# A nanobody against a Legionellaceae GIY-YIG domain-containing protein

Target sequence: MNNKDYWVYILLCENQSYYTGYTDNLERRYRSHLNGTGGCKYTRSFKPLSIAQCWKINNDKLLAMQLEREIKKLSRKQKMAIIAHPENLSIEPQVQPYPPISDLGI

Starting nanobody (VHH): QVQLQESGGGLVQAGGSLRLSCAASGSISRFFYMGWYRQAPGKEREFVAAIINGGITSYRDSVKGRFTISRDNAKNTVYLQMNSLKPEDTAVYYCAAAALRNGRLSMYWGQGTQVTVSS

Co-folded model of the target and the binder:
Amino acid sequence: MNNKDYWVYILLCENQSYYTGYTDNLERRYRSHLNGTGGCKYTRSFKPLSIAQCWKINNDKLLAMQLEREIKKLSRKQKMAIIAHPENLSIEPQVQPYPPISDLGI
Amino acid sequence: QVQLQESGGGLVQAGGSLRLSCAASGSISRFFYMGWYRQAPGKEREFVAAIINGGITSYRDSVKGRFTISRDNAKNTVYLQMNSLKPEDTAVYYCAAAALRNGRLSMYWGQGTQVTVSS
């Protein structure tokens, strides 16, 4: 049995917009956004400035996918609220706020 | 008020089958996710299977091909068909549903139903 983690994340981008995504490898995916590779159409146009917030999802890909879709439906104000209060999207142990990674050094 | 009620657990010999049901009541149109988790004595609760709107499903690797999750949207009920059961499947099985309400993520859990698979 393996435990595979997933991450749902919100990026702050150059145009001061928020981009929401999910991935099974946060570092690789963030680098793809920075470099404009891997089908990152939106972040090629508006480069990411930082990871504004993220959550780790324990071994439940569909929960990660659906949480990402639900976050995308949120208004800017609502996204700002969960960025400031990531515990509002916390369910132990399935969904946990993951400490915002300062820029990945890229 | 949201309530989830599991049924269909019991004692079965290895190789046998069981069908679990979970009926949701209350504000059930708000669930974006329904699924099953299980917990054996002395172990952490672990993911088993999930289903979302549109019929997309996911399974833990150890149950793929043996377990099938399905959902009856008209009854707001999720099912877990468990075939080729093994002693390792022995656990309390919990129904789970997730909703995002007022910017807060909630997961609702049933009380659990015992599944015991004898060798």

The site is a largely helical surface of the target, where hydrophobic Leu62, Leu63, Leu67, Leu89 and Ile91 lie among polar Asp60, Gln66, Glu70, Asn88 and Gln94. Numbering is sequential along each chain, with no antibody scheme.

All structures here, and all verdicts on whether binding rises, falls or holds, are computed rather than measured. Each round mutates the best design so far, called the parent sequence.

## Round 1: p.Ile56Gly

What does p.Ile56Gly do to affinity for the target?

It reduces predicted affinity, so the parent sequence stays. Ile56 in CDR2 only grazes target Leu62, yet with glycine the binder cannot be placed reliably. So slight a contact hardly explains the loss; glycine may also loosen the loop.

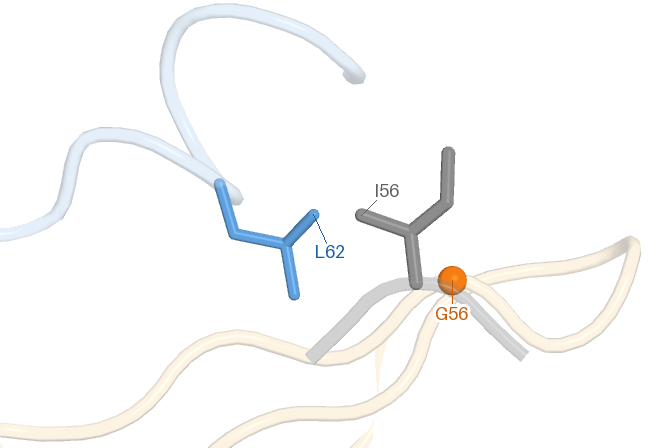
Binder p.Ile56Gly beside target Leu62, with the old side chain in gray, the new residue in orange and the target in blue. Here and below, any dashes link polar atoms that lie close in one sampled model; the discussion ignores those that don't recur across predictions.

## Round 2: p.Ile52Met + p.Arg104Ser

Is p.Ile52Met + p.Arg104Ser beneficial, detrimental or neutral?

It is predicted to be strongly detrimental and is dropped. In the parent sequence, CDR2 Ile52 rests against target Leu62 and Gln66, while CDR3 Arg104 hydrogen-bonds to target Asn88. The variant yields no dependable complex, and neither mutation can be blamed alone.

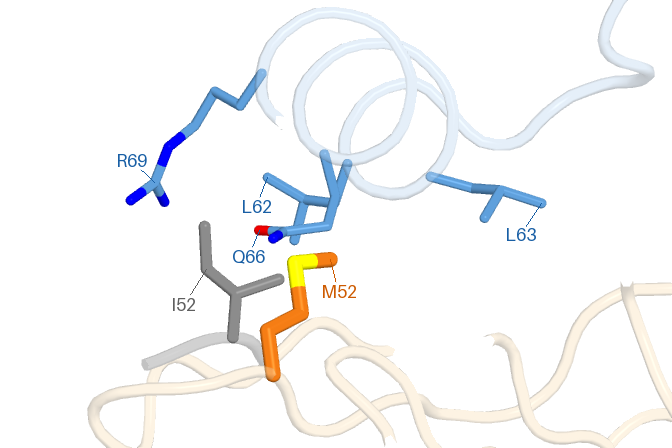
Binder p.Ile52Met with target Leu62, Leu63, Gln66 and Arg69.

## Round 3: p.Ser58Lys

Does p.Ser58Lys hurt or help binding?

It hurts predicted binding and is not kept. CDR2 Ser58 lies against target Leu62, whereas the lysine variant has no convincing placement. A positive charge may be unwelcome near the target's neighboring Lys61.

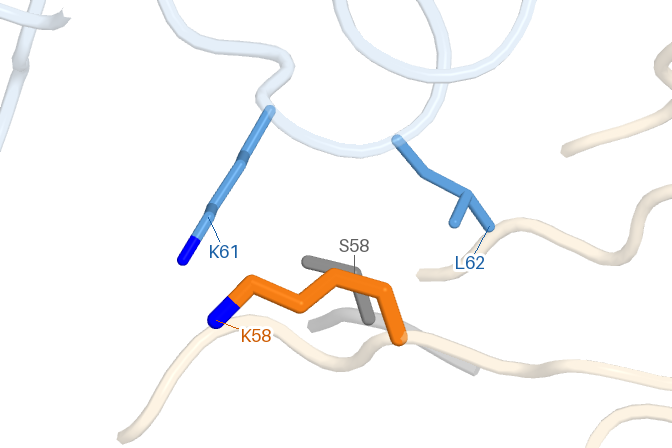
Binder p.Ser58Lys with target Lys61 and Leu62.

## Round 4: p.Met107Ile

Before p.Met107Ile goes on the order sheet, does it hurt binding?

No, it greatly helps predicted binding and enters the parent sequence. CDR3 Met107 touches target Leu63 and Ile91; the shorter, branched isoleucine touches Ile91 and Val95.

The binder also shifts. In its framework, Tyr37 gains packing against target Asp60, Phe47 meets target Asn59, and Arg45 gains a backbone hydrogen bond to target Gln94. Binder Arg104 and Leu105 lose their hydrogen bonds to target Asn88, and Leu105 leaves target Ile91. The benefit may come from this overall reseating.

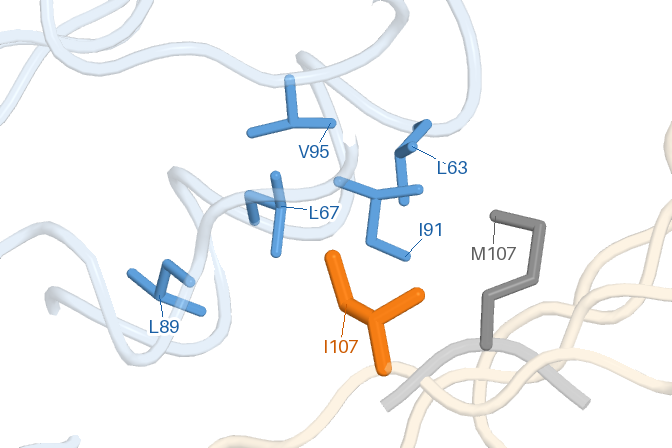
Binder p.Met107Ile with target Leu63, Leu67, Leu89, Ile91 and Val95.

## Round 5: p.Ile56Val

How does p.Ile56Val affect affinity?

It lowers computed affinity, so isoleucine stays. Both side chains contact target Leu62, and binder Asp61 even gains a hydrogen bond to target Asn2. The contacts do not explain the drop, though valine and glycine together suggest that this position needs bulk.

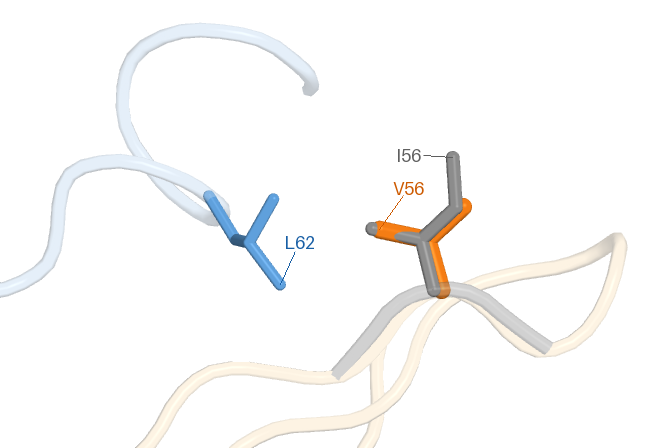
Binder p.Ile56Val with target Leu62.

## Round 6: p.Ser58Asp + p.Gly103Leu

Which label fits p.Ser58Asp + p.Gly103Leu: beneficial, detrimental or neutral?

The prediction is beneficial, and both mutations carry forward. CDR3 Gly103 only brushes target Leu74 and Gln78, but leucine settles against both and reaches Ile82, plausibly burying hydrophobic surface. Binder Asp58 keeps serine's contact with target Leu62.

The binder shifts again, recovering the Asn88 hydrogen bonds and Ile91 contact on the target while giving up the framework gains of round 4. Credit belongs to the pair.

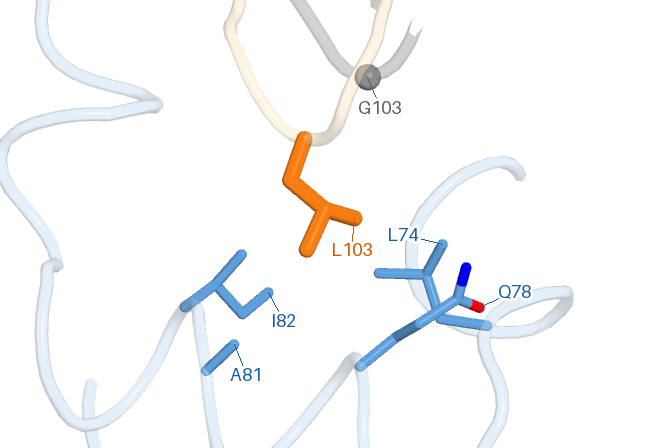
Binder p.Gly103Leu with target Leu74, Gln78, Ala81 and Ile82, the old binder superposed on the new pose.

## Round 7: p.Ile52Ala

Is binding helped or hurt by p.Ile52Ala?

Modelled binding is helped, and Ala52 joins the parent sequence. Isoleucine contacts target Leu62, Met65 and Gln66, while alanine retains Leu62 and Gln66. Improvement despite less contact suggests that a small side chain fits more comfortably against this helix.

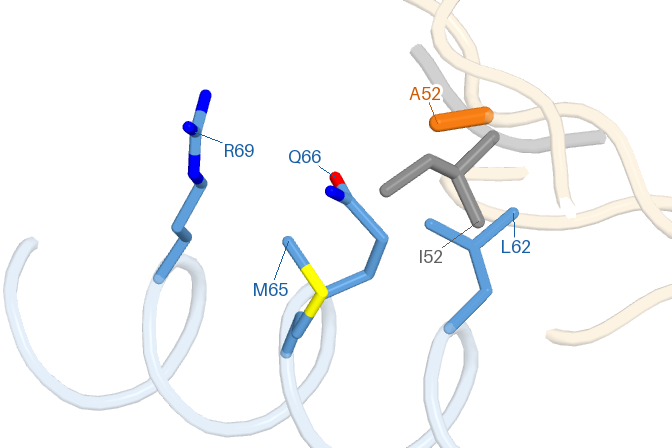
Binder p.Ile52Ala with target Leu62, Met65, Gln66 and Arg69.

## Round 8: p.Asn53Arg

Would ordering p.Asn53Arg cost any binding?

No, it is predicted to be essentially neutral, and the parent sequence stands. CDR2 Asn53 has no consistent partner on the target. Arginine forms a salt bridge with target Glu70 but also approaches target Lys73, so attraction and repulsion may cancel.

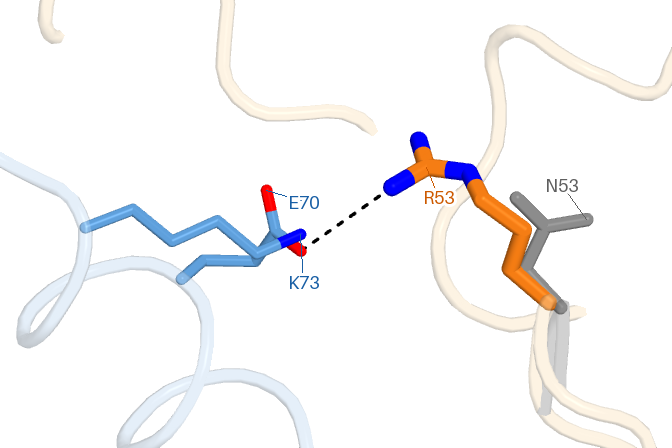
Binder p.Asn53Arg with target Glu70 and Lys73.

## Round 9: p.Phe32Pro + p.Ile51Pro

What happens to affinity with p.Phe32Pro + p.Ile51Pro?

Predicted affinity falls sharply, and the pair is discarded. CDR1 Phe32 spans target Leu63, Gln66, Leu67 and Glu70, while CDR2 Ile51 scarcely meets target Leu62. The variant has no trustworthy binding geometry. Losing the aromatic ring could matter, as could either proline's constraint on the backbone.

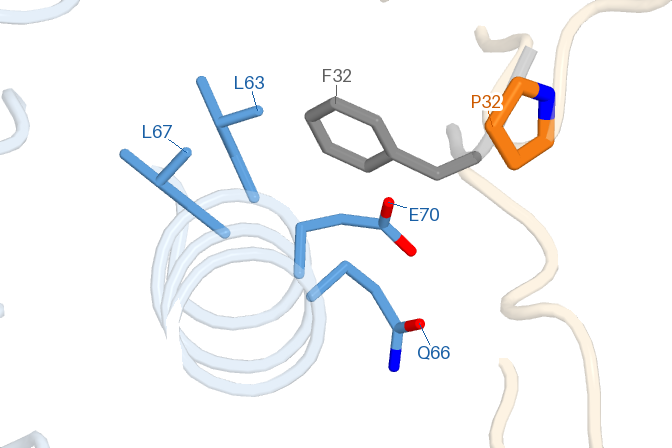
Binder p.Phe32Pro with target Leu63, Gln66, Leu67 and Glu70, the variant superposed on the earlier pose.

## Round 10: p.Tyr33Ile + p.Leu103Ser

Should p.Tyr33Ile + p.Leu103Ser be called beneficial, detrimental or neutral?

It is computed to be severely detrimental and is not kept. CDR1 Tyr33 hydrogen-bonds to target Asp60 and lies against Asp60, Leu62 and Leu63; binder Leu103 covers target Leu74, Gln78 and Ile82. No reliable complex emerges for the variant. Isoleucine lacks the hydroxyl and serine the hydrophobic bulk, so both may contribute.

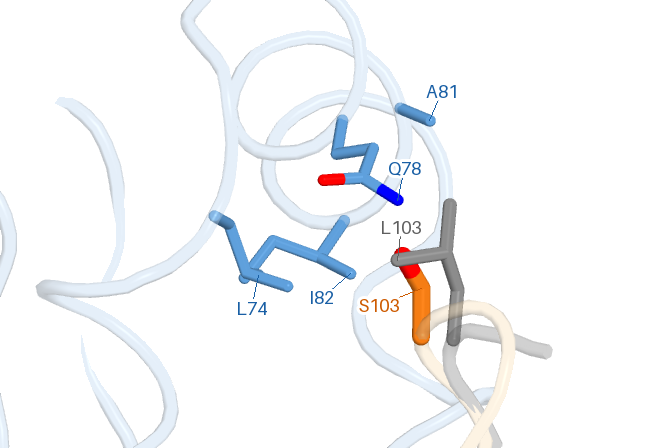
Binder p.Leu103Ser with target Leu74, Gln78, Ala81 and Ile82.

## Round 11: p.Ile107Phe

Does p.Ile107Phe help binding or hurt it?

Neither, by prediction, so Ile107 remains. Isoleucine now contacts target Ile91 and Gln94, and phenylalanine adds Leu63. There seems to be room for a ring, but no clear reward for it.

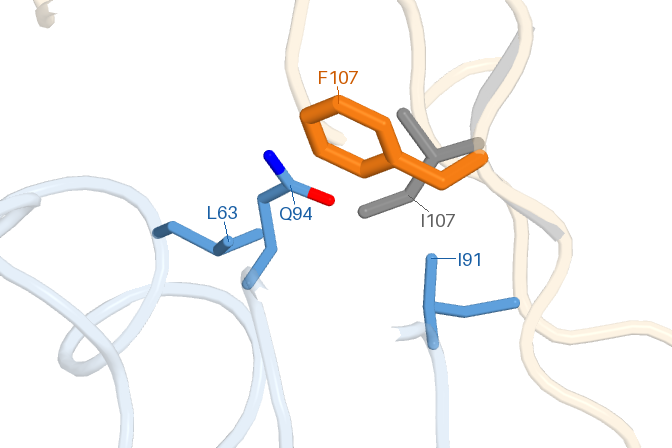
Binder p.Ile107Phe with target Leu63, Ile91 and Gln94.

## Round 12: p.Arg104Lys

If p.Arg104Lys is ordered, should binding be expected to suffer?

No, predicted binding is about the same, and arginine stays. Arg104 presses against target Asn88 and hydrogen-bonds to it, whereas lysine only skims it. Binder Leu105 gains target Leu67, while binder Ala50 loses target Leu62. The arginine's hydrogen bond appears dispensable.

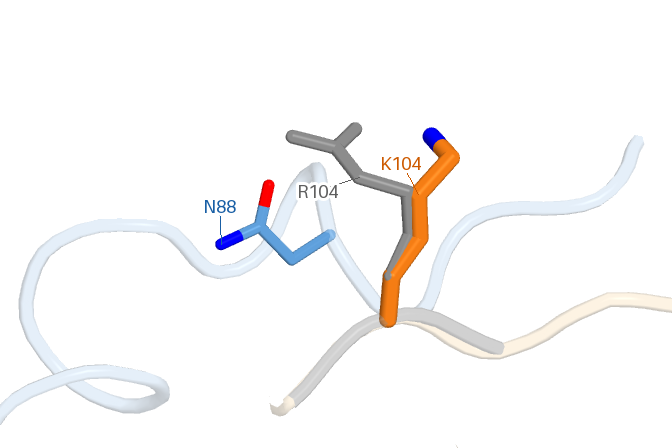
Binder p.Arg104Lys with target Asn88.

## Round 13: p.Arg104Glu + p.Leu105Pro

What does p.Arg104Glu + p.Leu105Pro do to affinity?

It greatly reduces modelled affinity and is rejected. Binder Glu104 still hydrogen-bonds to target Asn88 and now touches Ile82. Binder Leu105 contacts target Leu89, Ile91 and Val95 and makes a backbone-to-backbone hydrogen bond with Asn88; proline loses that bond and meets Leu74 and Leu89.

The binder shifts, separating its Phe32, Ala50 and Leu103 from target Leu63, Leu62 and Leu74, respectively. Proline, rigid and lacking an amide hydrogen, is a plausible cause, but the charge reversal is not tested separately.

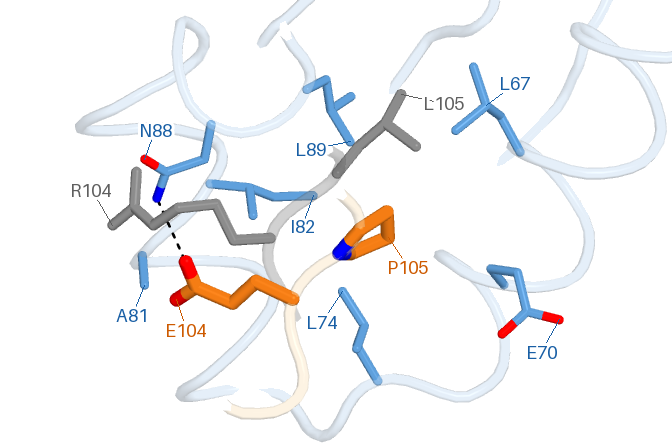
Binder p.Arg104Glu + p.Leu105Pro with target residues including Leu74, Ile82, Asn88 and Leu89, the old binder superposed on the new pose.

## Round 14: p.Tyr33Leu

Is p.Tyr33Leu best labelled beneficial, detrimental or neutral?

The prediction is detrimental, so tyrosine stays. Leucine keeps target Leu62 and Leu63 but loses both packing and hydrogen bonding with Asp60. Binder Phe47 also leaves Asp60, and binder Ala50 and Ala52 leave Leu62. Hydrophobicity alone apparently cannot replace a ring tipped with a hydroxyl.

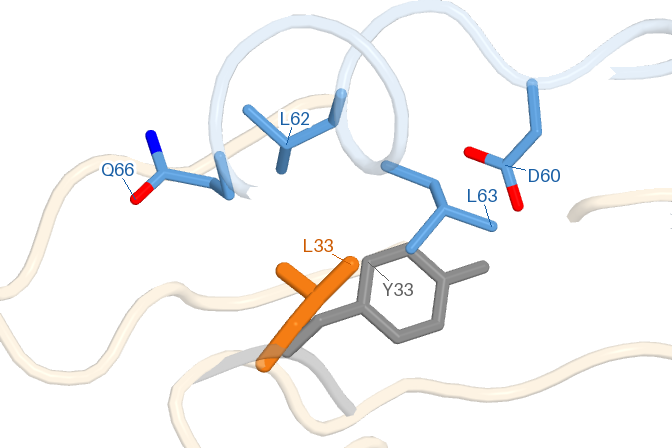
Binder p.Tyr33Leu with target Asp60, Leu62, Leu63 and Gln66.

## Round 15: p.Asp58Glu + p.Ile107Met

Does p.Asp58Glu + p.Ile107Met hurt or help?

It helps predicted binding and gives the new parent sequence. Binder position 58 still touches target Leu62, and position 107 still touches target Ile91 and Gln94. Binder Leu105 gains target Leu67, but the contacts explain little else. Methionine's return contrasts with round 4: the changed surroundings may suit it, or glutamate may outweigh its cost.

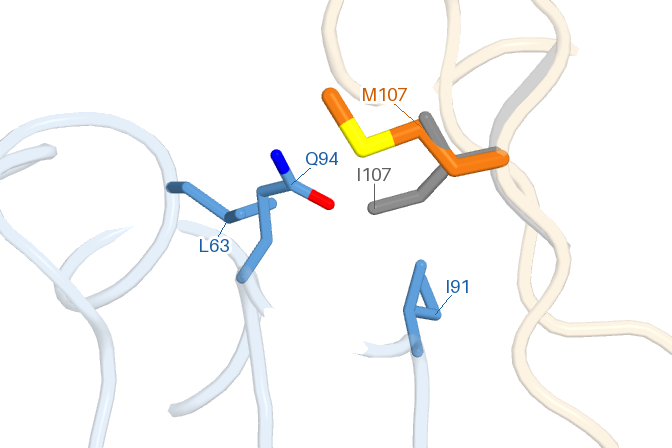
Binder p.Ile107Met with target Leu63, Ile91 and Gln94.

## Round 16: p.Ile56Met

Before p.Ile56Met is ordered, is there a binding penalty to consider?

No, it is computed to be essentially neutral, and Ile56 is retained. Methionine keeps target Leu62 and reaches Met65, while binder Asp61 meets target Asn2. This fits the idea that isoleucine already supplies enough bulk.

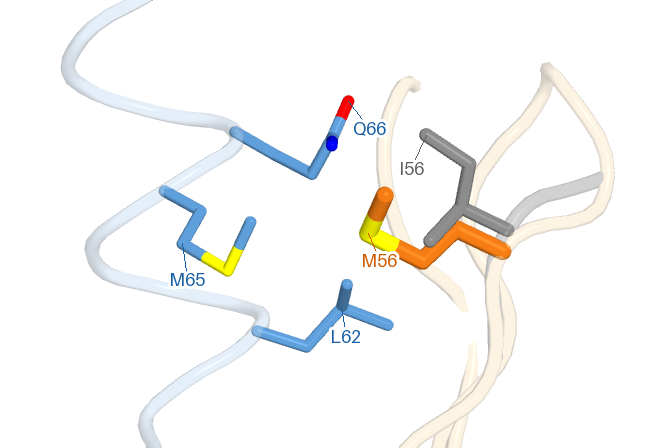
Binder p.Ile56Met with target Leu62, Met65 and Gln66.

## What this target wants

The best design overall comes from round 15: QVQLQESGGGLVQAGGSLRLSCAASGSISRFFYMGWYRQAPGKEREFVAAIANGGITEYRDSVKGRFTISRDNAKNTVYLQMNSLKPEDTAVYYCAAAALRNLRLSMYWGQGTQVTVSS

It carries p.Ile52Ala + p.Ser58Glu + p.Gly103Leu, has a confidently modelled interface, and is predicted to bind far better than the start.

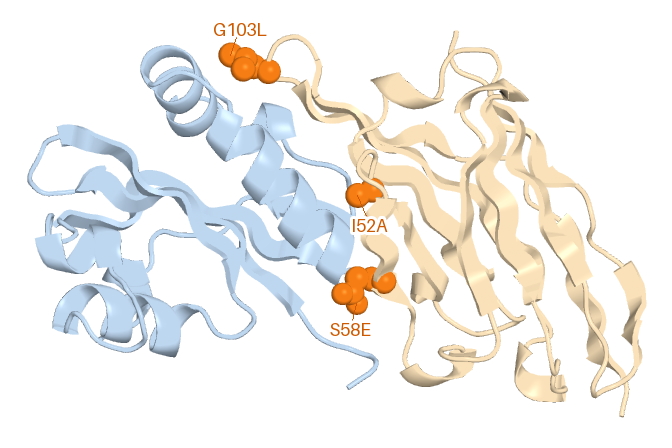
The final complex, with the target pale blue, the binder pale orange and side chains that differ from the start as orange spheres.

The predictions favor aromatic residues in CDR1: Phe32 across the target helix from Leu63 to Glu70, and Tyr33 joining framework Tyr37 in hydrogen bonding to target Asp60. Around target Leu62, they favor a small binder residue at 52 and a sizeable hydrophobic one at 56. An acidic residue at 58 also fares well, though only tested in pairs.

In CDR3, they favor Leu103 against target Leu74 and Ile82, and Leu105 in the hydrophobic patch around target Leu89, with its backbone bonded to Asn88. Binder position 107 suits a hydrophobic side chain whose best shape may depend on context, while 104 accepts lysine as readily as arginine.

They argue against shrinking binder position 56, placing lysine at 58 or making Tyr33 aliphatic. The proline-containing pairs and p.Ile52Met + p.Arg104Ser are also best avoided.